Designing a minibinder for an Oscillospiraceae PPC domain

An arginine stands out on one strand of this site, in a surface that also offers threonines, acidic side chains and a helix bearing valine and leucine. The target is a PPC domain-containing protein from Oscillospiraceae, and the binder has 63 residues. Every structure and binding outcome here is computed rather than measured.

Target sequence: MYYRRNGDIISVRLSIGEDIVTSLLELGEKENIGFAQVNGIGAVSRATVGFYNLEKGEYMPKTFDEPMEIVSLLGNMTRKDGKPYLHLHASFSGEDCNVVGGHLTEAIIGVTAEIFVNIIDGEMNRRVHPVTGINIFEI

Starting binder: QFFKFDKEAQELLDKMVEAMRKGDAVATYIKYAKYLTKKLAETGDSVYSNLQVSLFINLQKIQ

Co-folded model of the target and the binder:
Amino acid sequence: MYYRRNGDIISVRLSIGEDIVTSLLELGEKENIGFAQVNGIGAVSRATVGFYNLEKGEYMPKTFDEPMEIVSLLGNMTRKDGKPYLHLHASFSGEDCNVVGGHLTEAIIGVTAEIFVNIIDGEMNRRVHPVTGINIFEI
Amino acid sequence: QFFKFDKEAQELLDKMVEAMRKGDAVATYIKYAKYLTKKLAETGDSVYSNLQVSLFINLQKIQ
Repeated sequence: MYYRRNGDIISVRLSIGEDIVTSLLELGEKENIGFAQVNGIGAVSRATVGFYNLEKGEYMPKTFDEPMEIVSLLGNMTRKDGKPYLHLHASFSGEDCNVVGGHLTEAIIGVTAEIFVNIIDGEMNRRVHPVTGINIFEI
Repeated sequence: QFFKFDKEAQELLDKMVEAMRKGDAVATYIKYAKYLTKKLAETGDSVYSNLQVSLFINLQKIQ
């Protein structure tokens, strides 16, 4: 992972075989990021996305083991109990021109990824929603 | 658990999850996820990707 900071923006380049989720968590730890917006594009060789089934109270992942374009990567960096909390959604396009997407749990770079981490002043804490148990912004 | 693992892979996951619960969960996740990503690149075995996904899902449950 290569990155540099210009003012409040960190530009990130990921190389073949690196994982977006792990790399951005590592960046959040190394740079002590308490609040940031994330966006990016690139290409993967493998990705896992899913959705939260609220009725079952469980996350339902699906893995795509094929070359895909990263059509969108969106999310944020926050804190939970003083530790990095990463929340990412992404969409991907394969050879068939279909788009798949959801909550991102893994994205293995197949060519490159170009990611901006836009640091927001201060910090954002997470709290557990009393009904759903989901980690939400503490506003 | 979404993925079904053989005995060795399940024992590895259980040890990694226990280590996250007993220590700094985020730092422990990063350490193991980097190892699993390296093993995926070296072997091409999808078990390492499935282990990494399961580990991150468990991190989010701990957090």

At the start, binder helix 2 lies against target T22, L25 and E26, while helix 3 reaches target R46, H103, T105 and E106. Each step makes one or two swaps in the baseline, the best binder design so far.

Q: What do A33G and L40F, both in helix 2, do together?

A: They give a better predicted binder, which becomes the baseline. Losing the methyl at 33 nearly ends contact with target T22. Residue 40 moves from target I108 to R46, and binder N50 gains a hydrogen bond to that arginine. An aromatic ring may suit arginine's flat end, but neither swap can be credited alone.

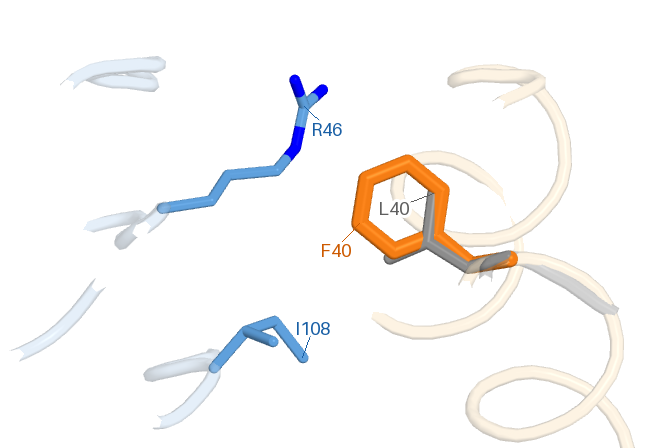
L40F beside target R46 and I108, with the old side chain gray, the new one orange and target residues blue. These views use one predicted model apiece and draw its polar contacts as dashes; a bond that most other predictions lack is treated as absent in the text.

Q: How does helix 3 respond to Q52A with F56V?

A: Predicted binding is about level, so the baseline stays. Alanine gives up the hydrogen bond to target D19, and valine keeps target V21 and T105 but misses L25. Those lost contacts appear dispensable here.

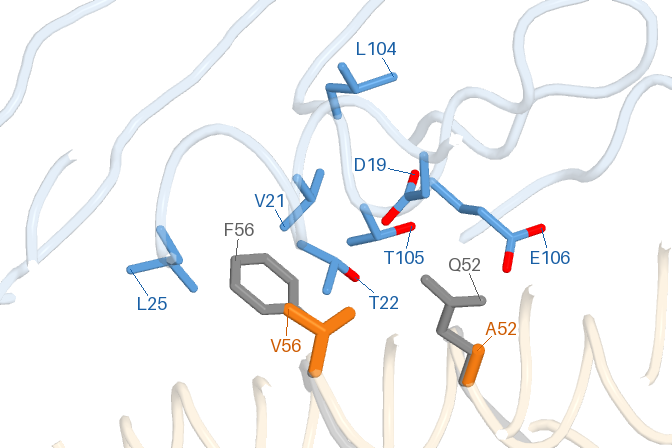
F56V and Q52A among target D19, V21, L25, T105 and E106.

Q: What follows from A27Y in helix 2 and Q60W in helix 3?

A: The result is a poorer predicted binder. Residue 27 still only grazes target E29. Tryptophan rests on target Y59 and H103 without glutamine's hydrogen bond to H103, and binder F56 loses target L25. Bulk may be a poor substitute for that polar contact.

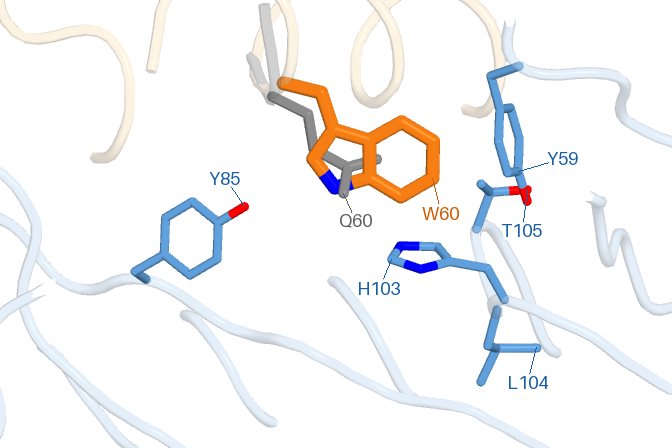
Q60W near target Y59, Y85 and H103.

Q: Suppose Y29W in helix 2 accompanies Q52M?

A: This is a far poorer predicted binder, with no reliable placement on the target. Tyrosine had touched target L25 and hydrogen-bonded to T22, while glutamine bonded to target D19. The larger ring may not fit, though the swaps are not separated.

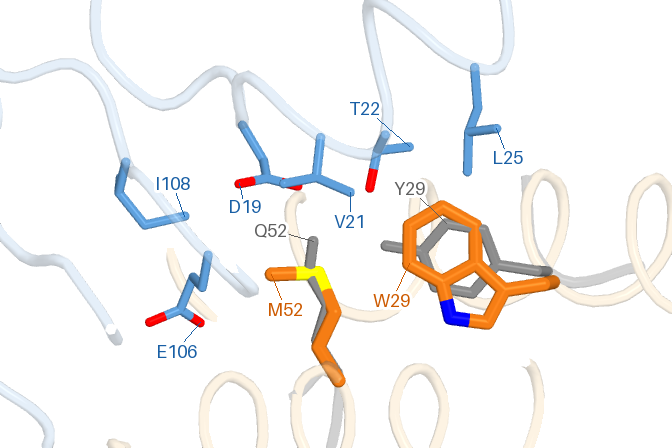
Y29W and Q52M with target D19, T22, L25 and E106.

Q: What about A27G with F56Y?

A: The pair makes a comparable predicted binder and is not kept. Residue 27 remains marginal. Tyrosine retains the packing against target V21, L25 and T105 and adds a hydrogen bond to the target L86 backbone, with no evident net benefit.

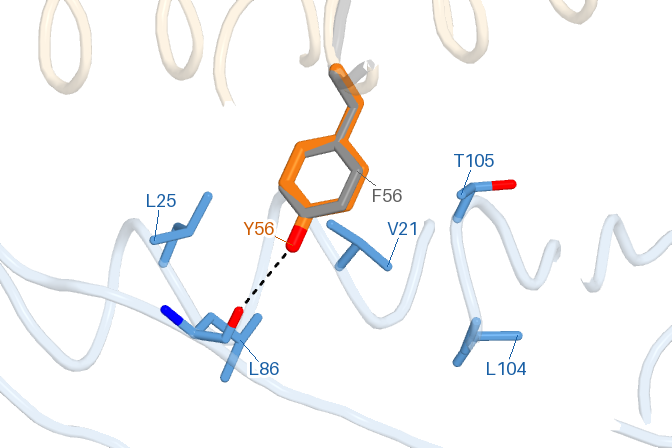
F56Y beside target V21, L25, L86 and T105.

Q: Does I30V in helix 2 matter?

A: Hardly: it is neither a better nor a poorer predicted binder, and isoleucine stays. Valine keeps target L25 and E26 but drops E29, which binder V26 picks up, perhaps compensating.

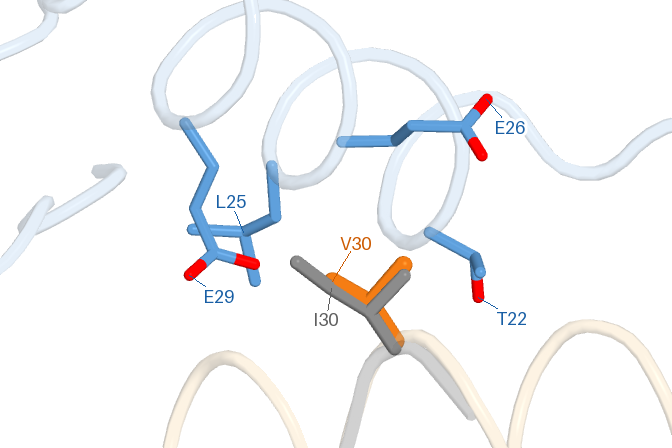
I30V against target L25, E26 and E29.

Q: How does F2E, in the opening loop, fare with A27M?

A: The baseline stands, as predicted binding scarcely moves. Glutamate lies against target P61 as phenylalanine did, and methionine makes fuller contact with target E29. Touching P61 apparently needs no ring.

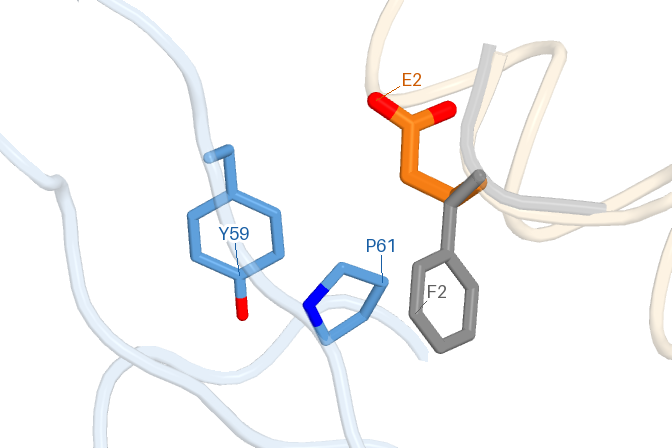
F2E near target Y59 and P61.

Q: And the neighbouring loop swap, F3W?

A: It yields a similar predicted binder and is set aside. Phenylalanine only brushed target T63, whereas tryptophan settles on target P61, a contact that seems to add little.

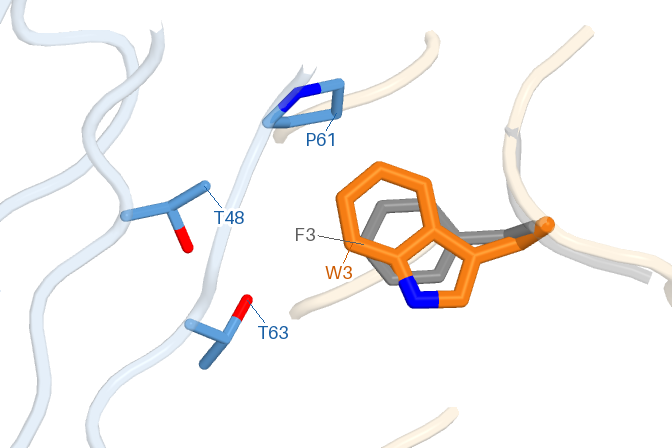
F3W with target T48, P61 and T63.

Q: What happens when I30Y joins Q63N at the binder's tail?

A: A far poorer predicted binder results, without a dependable docked position. Isoleucine had fitted against target L25, E26 and E29. Glutamine 63 had touched target Y85 and hydrogen-bonded with K80, P84 and N135. Crowding at 30 or shorter reach at 63 could be responsible.

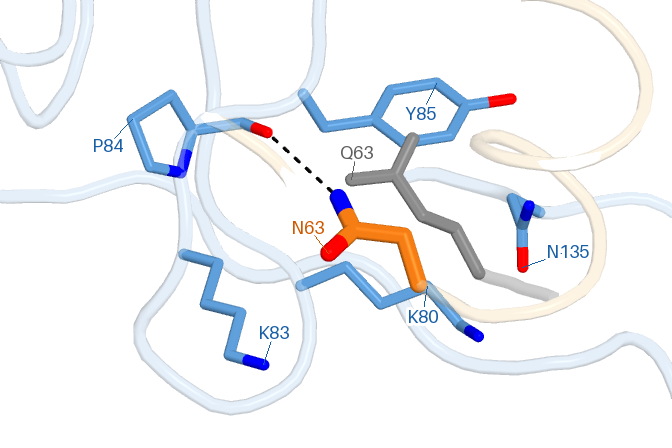
Q63N among target K80, P84, Y85 and N135.

Q: How do Y29N and the helix 3 swap L59A turn out?

A: Together they make a much poorer predicted binder. Asparagine keeps target L25 but loses T22, and residue 59 loses its faint touch on L25. Binder Q60 also loses its bond to target H103. With contacts changing at binder 26, 56 and 63 too, the whole interface seems to shift.

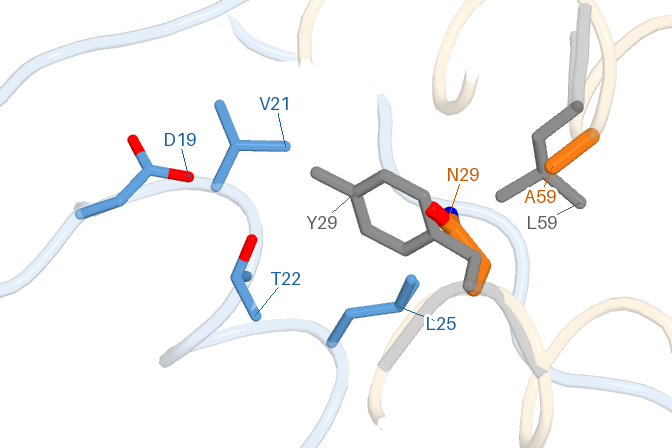
Y29N and L59A near target V21, T22 and L25.

Q: What comes of D24W in a loop and S49W in helix 3?

A: The design is a far poorer predicted binder and cannot be placed with confidence. Aspartate had formed a salt bridge with target K83, and serine had hydrogen-bonded to target R46 and E106. Tryptophan cannot supply that charge and may be too large for the serine's space.

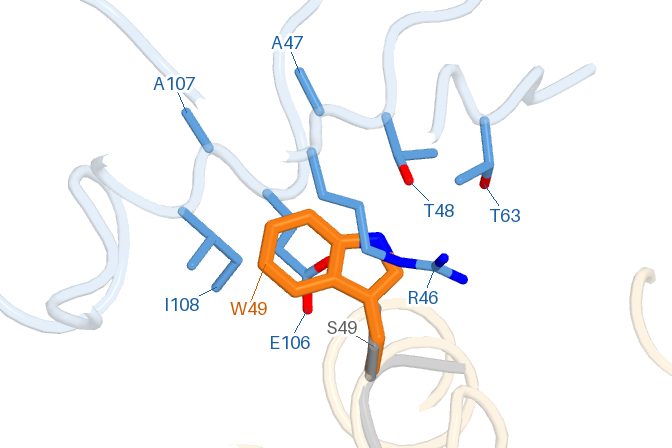
S49W laid onto the earlier design's pose, beside target R46, T48 and E106.

Q: What is the effect of F2Y with F56R?

A: A better predicted binder emerges, and both swaps enter the baseline. Tyrosine keeps target P61, adds K62 and T63, and hydrogen-bonds to T63's side chain and backbone. Arginine keeps target V21 and T105, trading L25 for a bond to the L86 backbone. Tyrosine at 56 made such a bond without a gain, so that bond alone is an unlikely explanation.

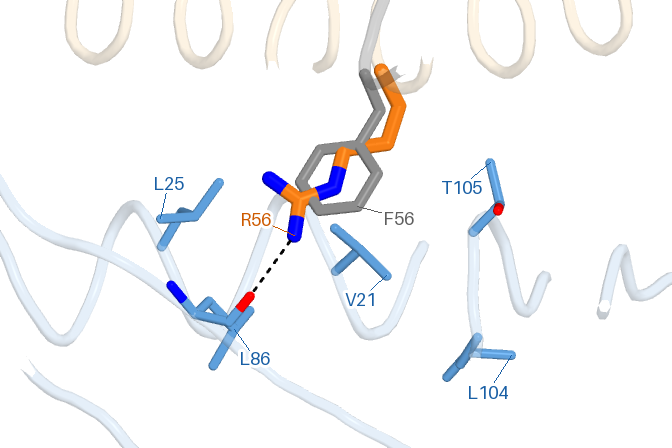
F56R with target V21, L25, L86 and T105.

Q: Where do F3Y and F40A lead?

A: They lead to a poorer predicted binder. Tyrosine 3 gains hydrogen bonds to target R46 and T63, but alanine abandons target R46 and I108, both covered by F40 in this baseline. Binder S49 also loses its bonds to target R46 and E106. These losses plausibly outweigh the gains.

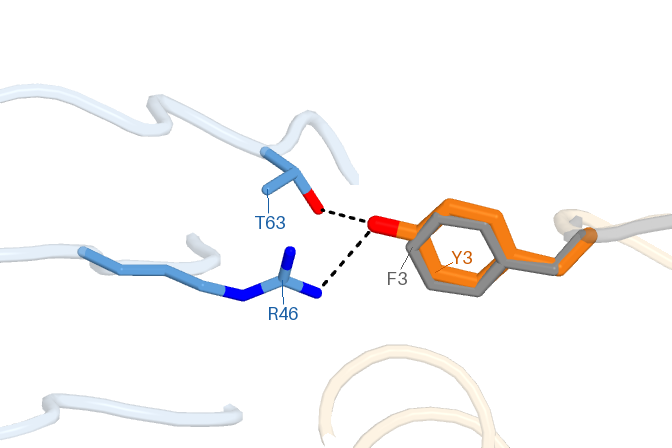
F3Y beside target R46 and T63.

Q: What does R56E do by itself?

A: Reversing the charge gives a far poorer predicted binder. Glutamate retains only target T105, losing V21 and the L86 bond, and binder Y2 loses some contacts too. Phenylalanine and valine serve without that bond, so the likely trouble is a negative charge in a partly nonpolar spot.

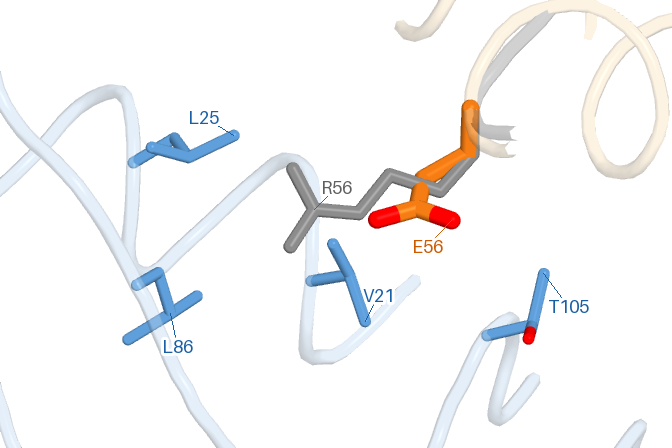
R56E near target V21, L86 and T105.

Q: How does Q52L alone compare?

A: It is a better predicted binder and is carried forward. Leucine gives up hydrogen bonds to target D19 and T22 while still lying against D19 and E106, and binder Y29 gains target V21. Since alanine brought no gain in its earlier pairing, nonpolar filling of suitable size may be what helps.

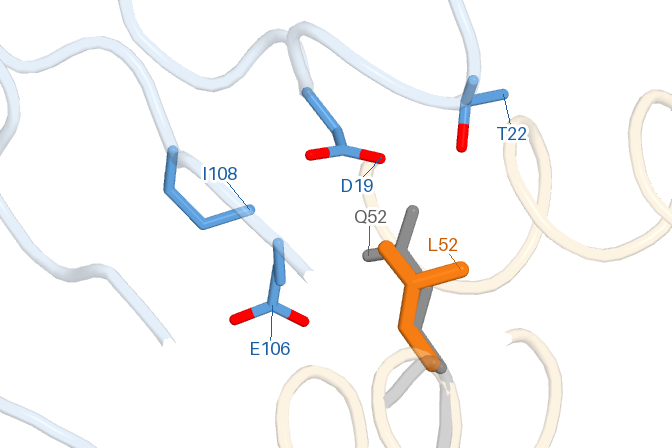
Q52L among target D19, T22 and E106.

Q: What results from V26I in helix 2 with L59K?

A: This pair is a much poorer predicted binder. The swapped residues' contacts do not explain it: 26 still meets target P84, and 59 still skims target L25. Elsewhere, binder Y29 loses its bond to target T22, and binder D24 and V53 lose packing on target K83 and T105 respectively, suggesting an indirect disturbance.

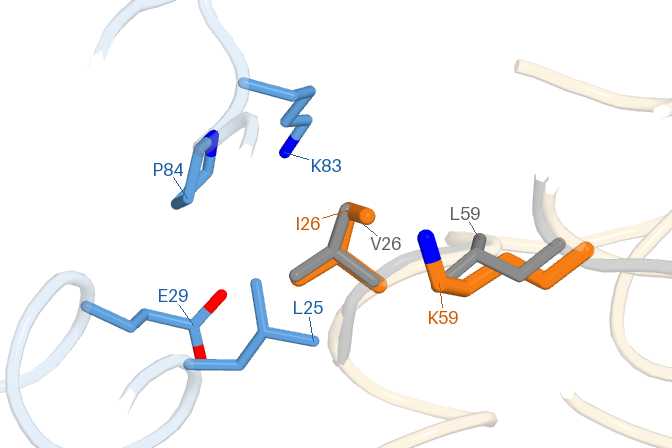
V26I and L59K with target L25, K83 and P84.

Q: What if F40L restores the original leucine?

A: The two are about equal as predicted binders, and phenylalanine stays. Leucine holds target I108 but not R46. The ring therefore seems unnecessary in this background, a caution against crediting it for the first step's gain.

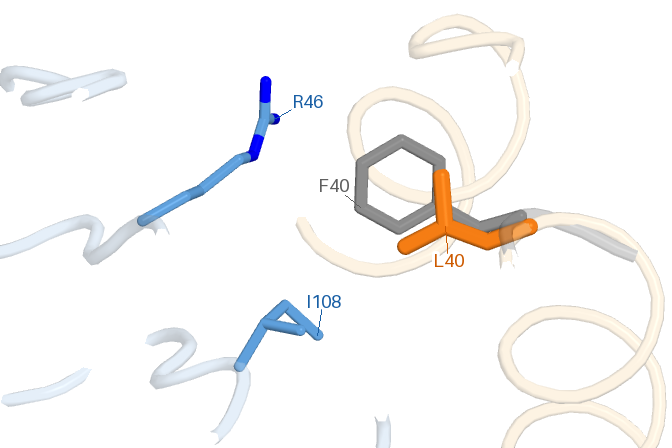
F40L beside target R46 and I108.

The best design combines F2Y, A33G, L40F, Q52L and F56R. It is a far better predicted binder than the start, with a confidently modelled interface.

Final binder: QYFKFDKEAQELLDKMVEAMRKGDAVATYIKYGKYLTKKFAETGDSVYSNLLVSLRINLQKIQ

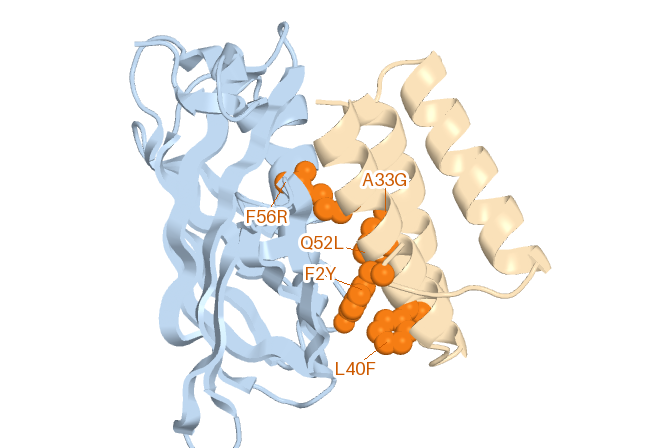
The final complex, with the target pale blue, the binder pale orange and side chains that differ from the start as orange spheres.

The predictions favor nonpolar packing bordered by well-placed polar groups. In helix 2, binder Y29 and a modest aliphatic residue at 30 cover the target helix around T22 and L25, while phenylalanine or leucine at 40 covers target I108. In helix 3, leucine at 52 is the one gain isolated by a single swap. Position 56 accepts hydrophobic residues or arginine against target V21 and T105. Around these, the favored design hydrogen-bonds through binder Y2 to target T63, S49 and N50 to target R46, Q60 to target H103, and Q63 to the target P84 backbone. Binder D24 and K34 form salt bridges with target K83 and E26.

The predictions most clearly disfavor glutamate at 56. With less certainty, because the swaps came in pairs, they also argue against tryptophan at 24, 49 or 60, tyrosine at 30, alanine at 40, and replacing Y29, L59 or Q63. An added contact alone is no assurance of better predicted binding.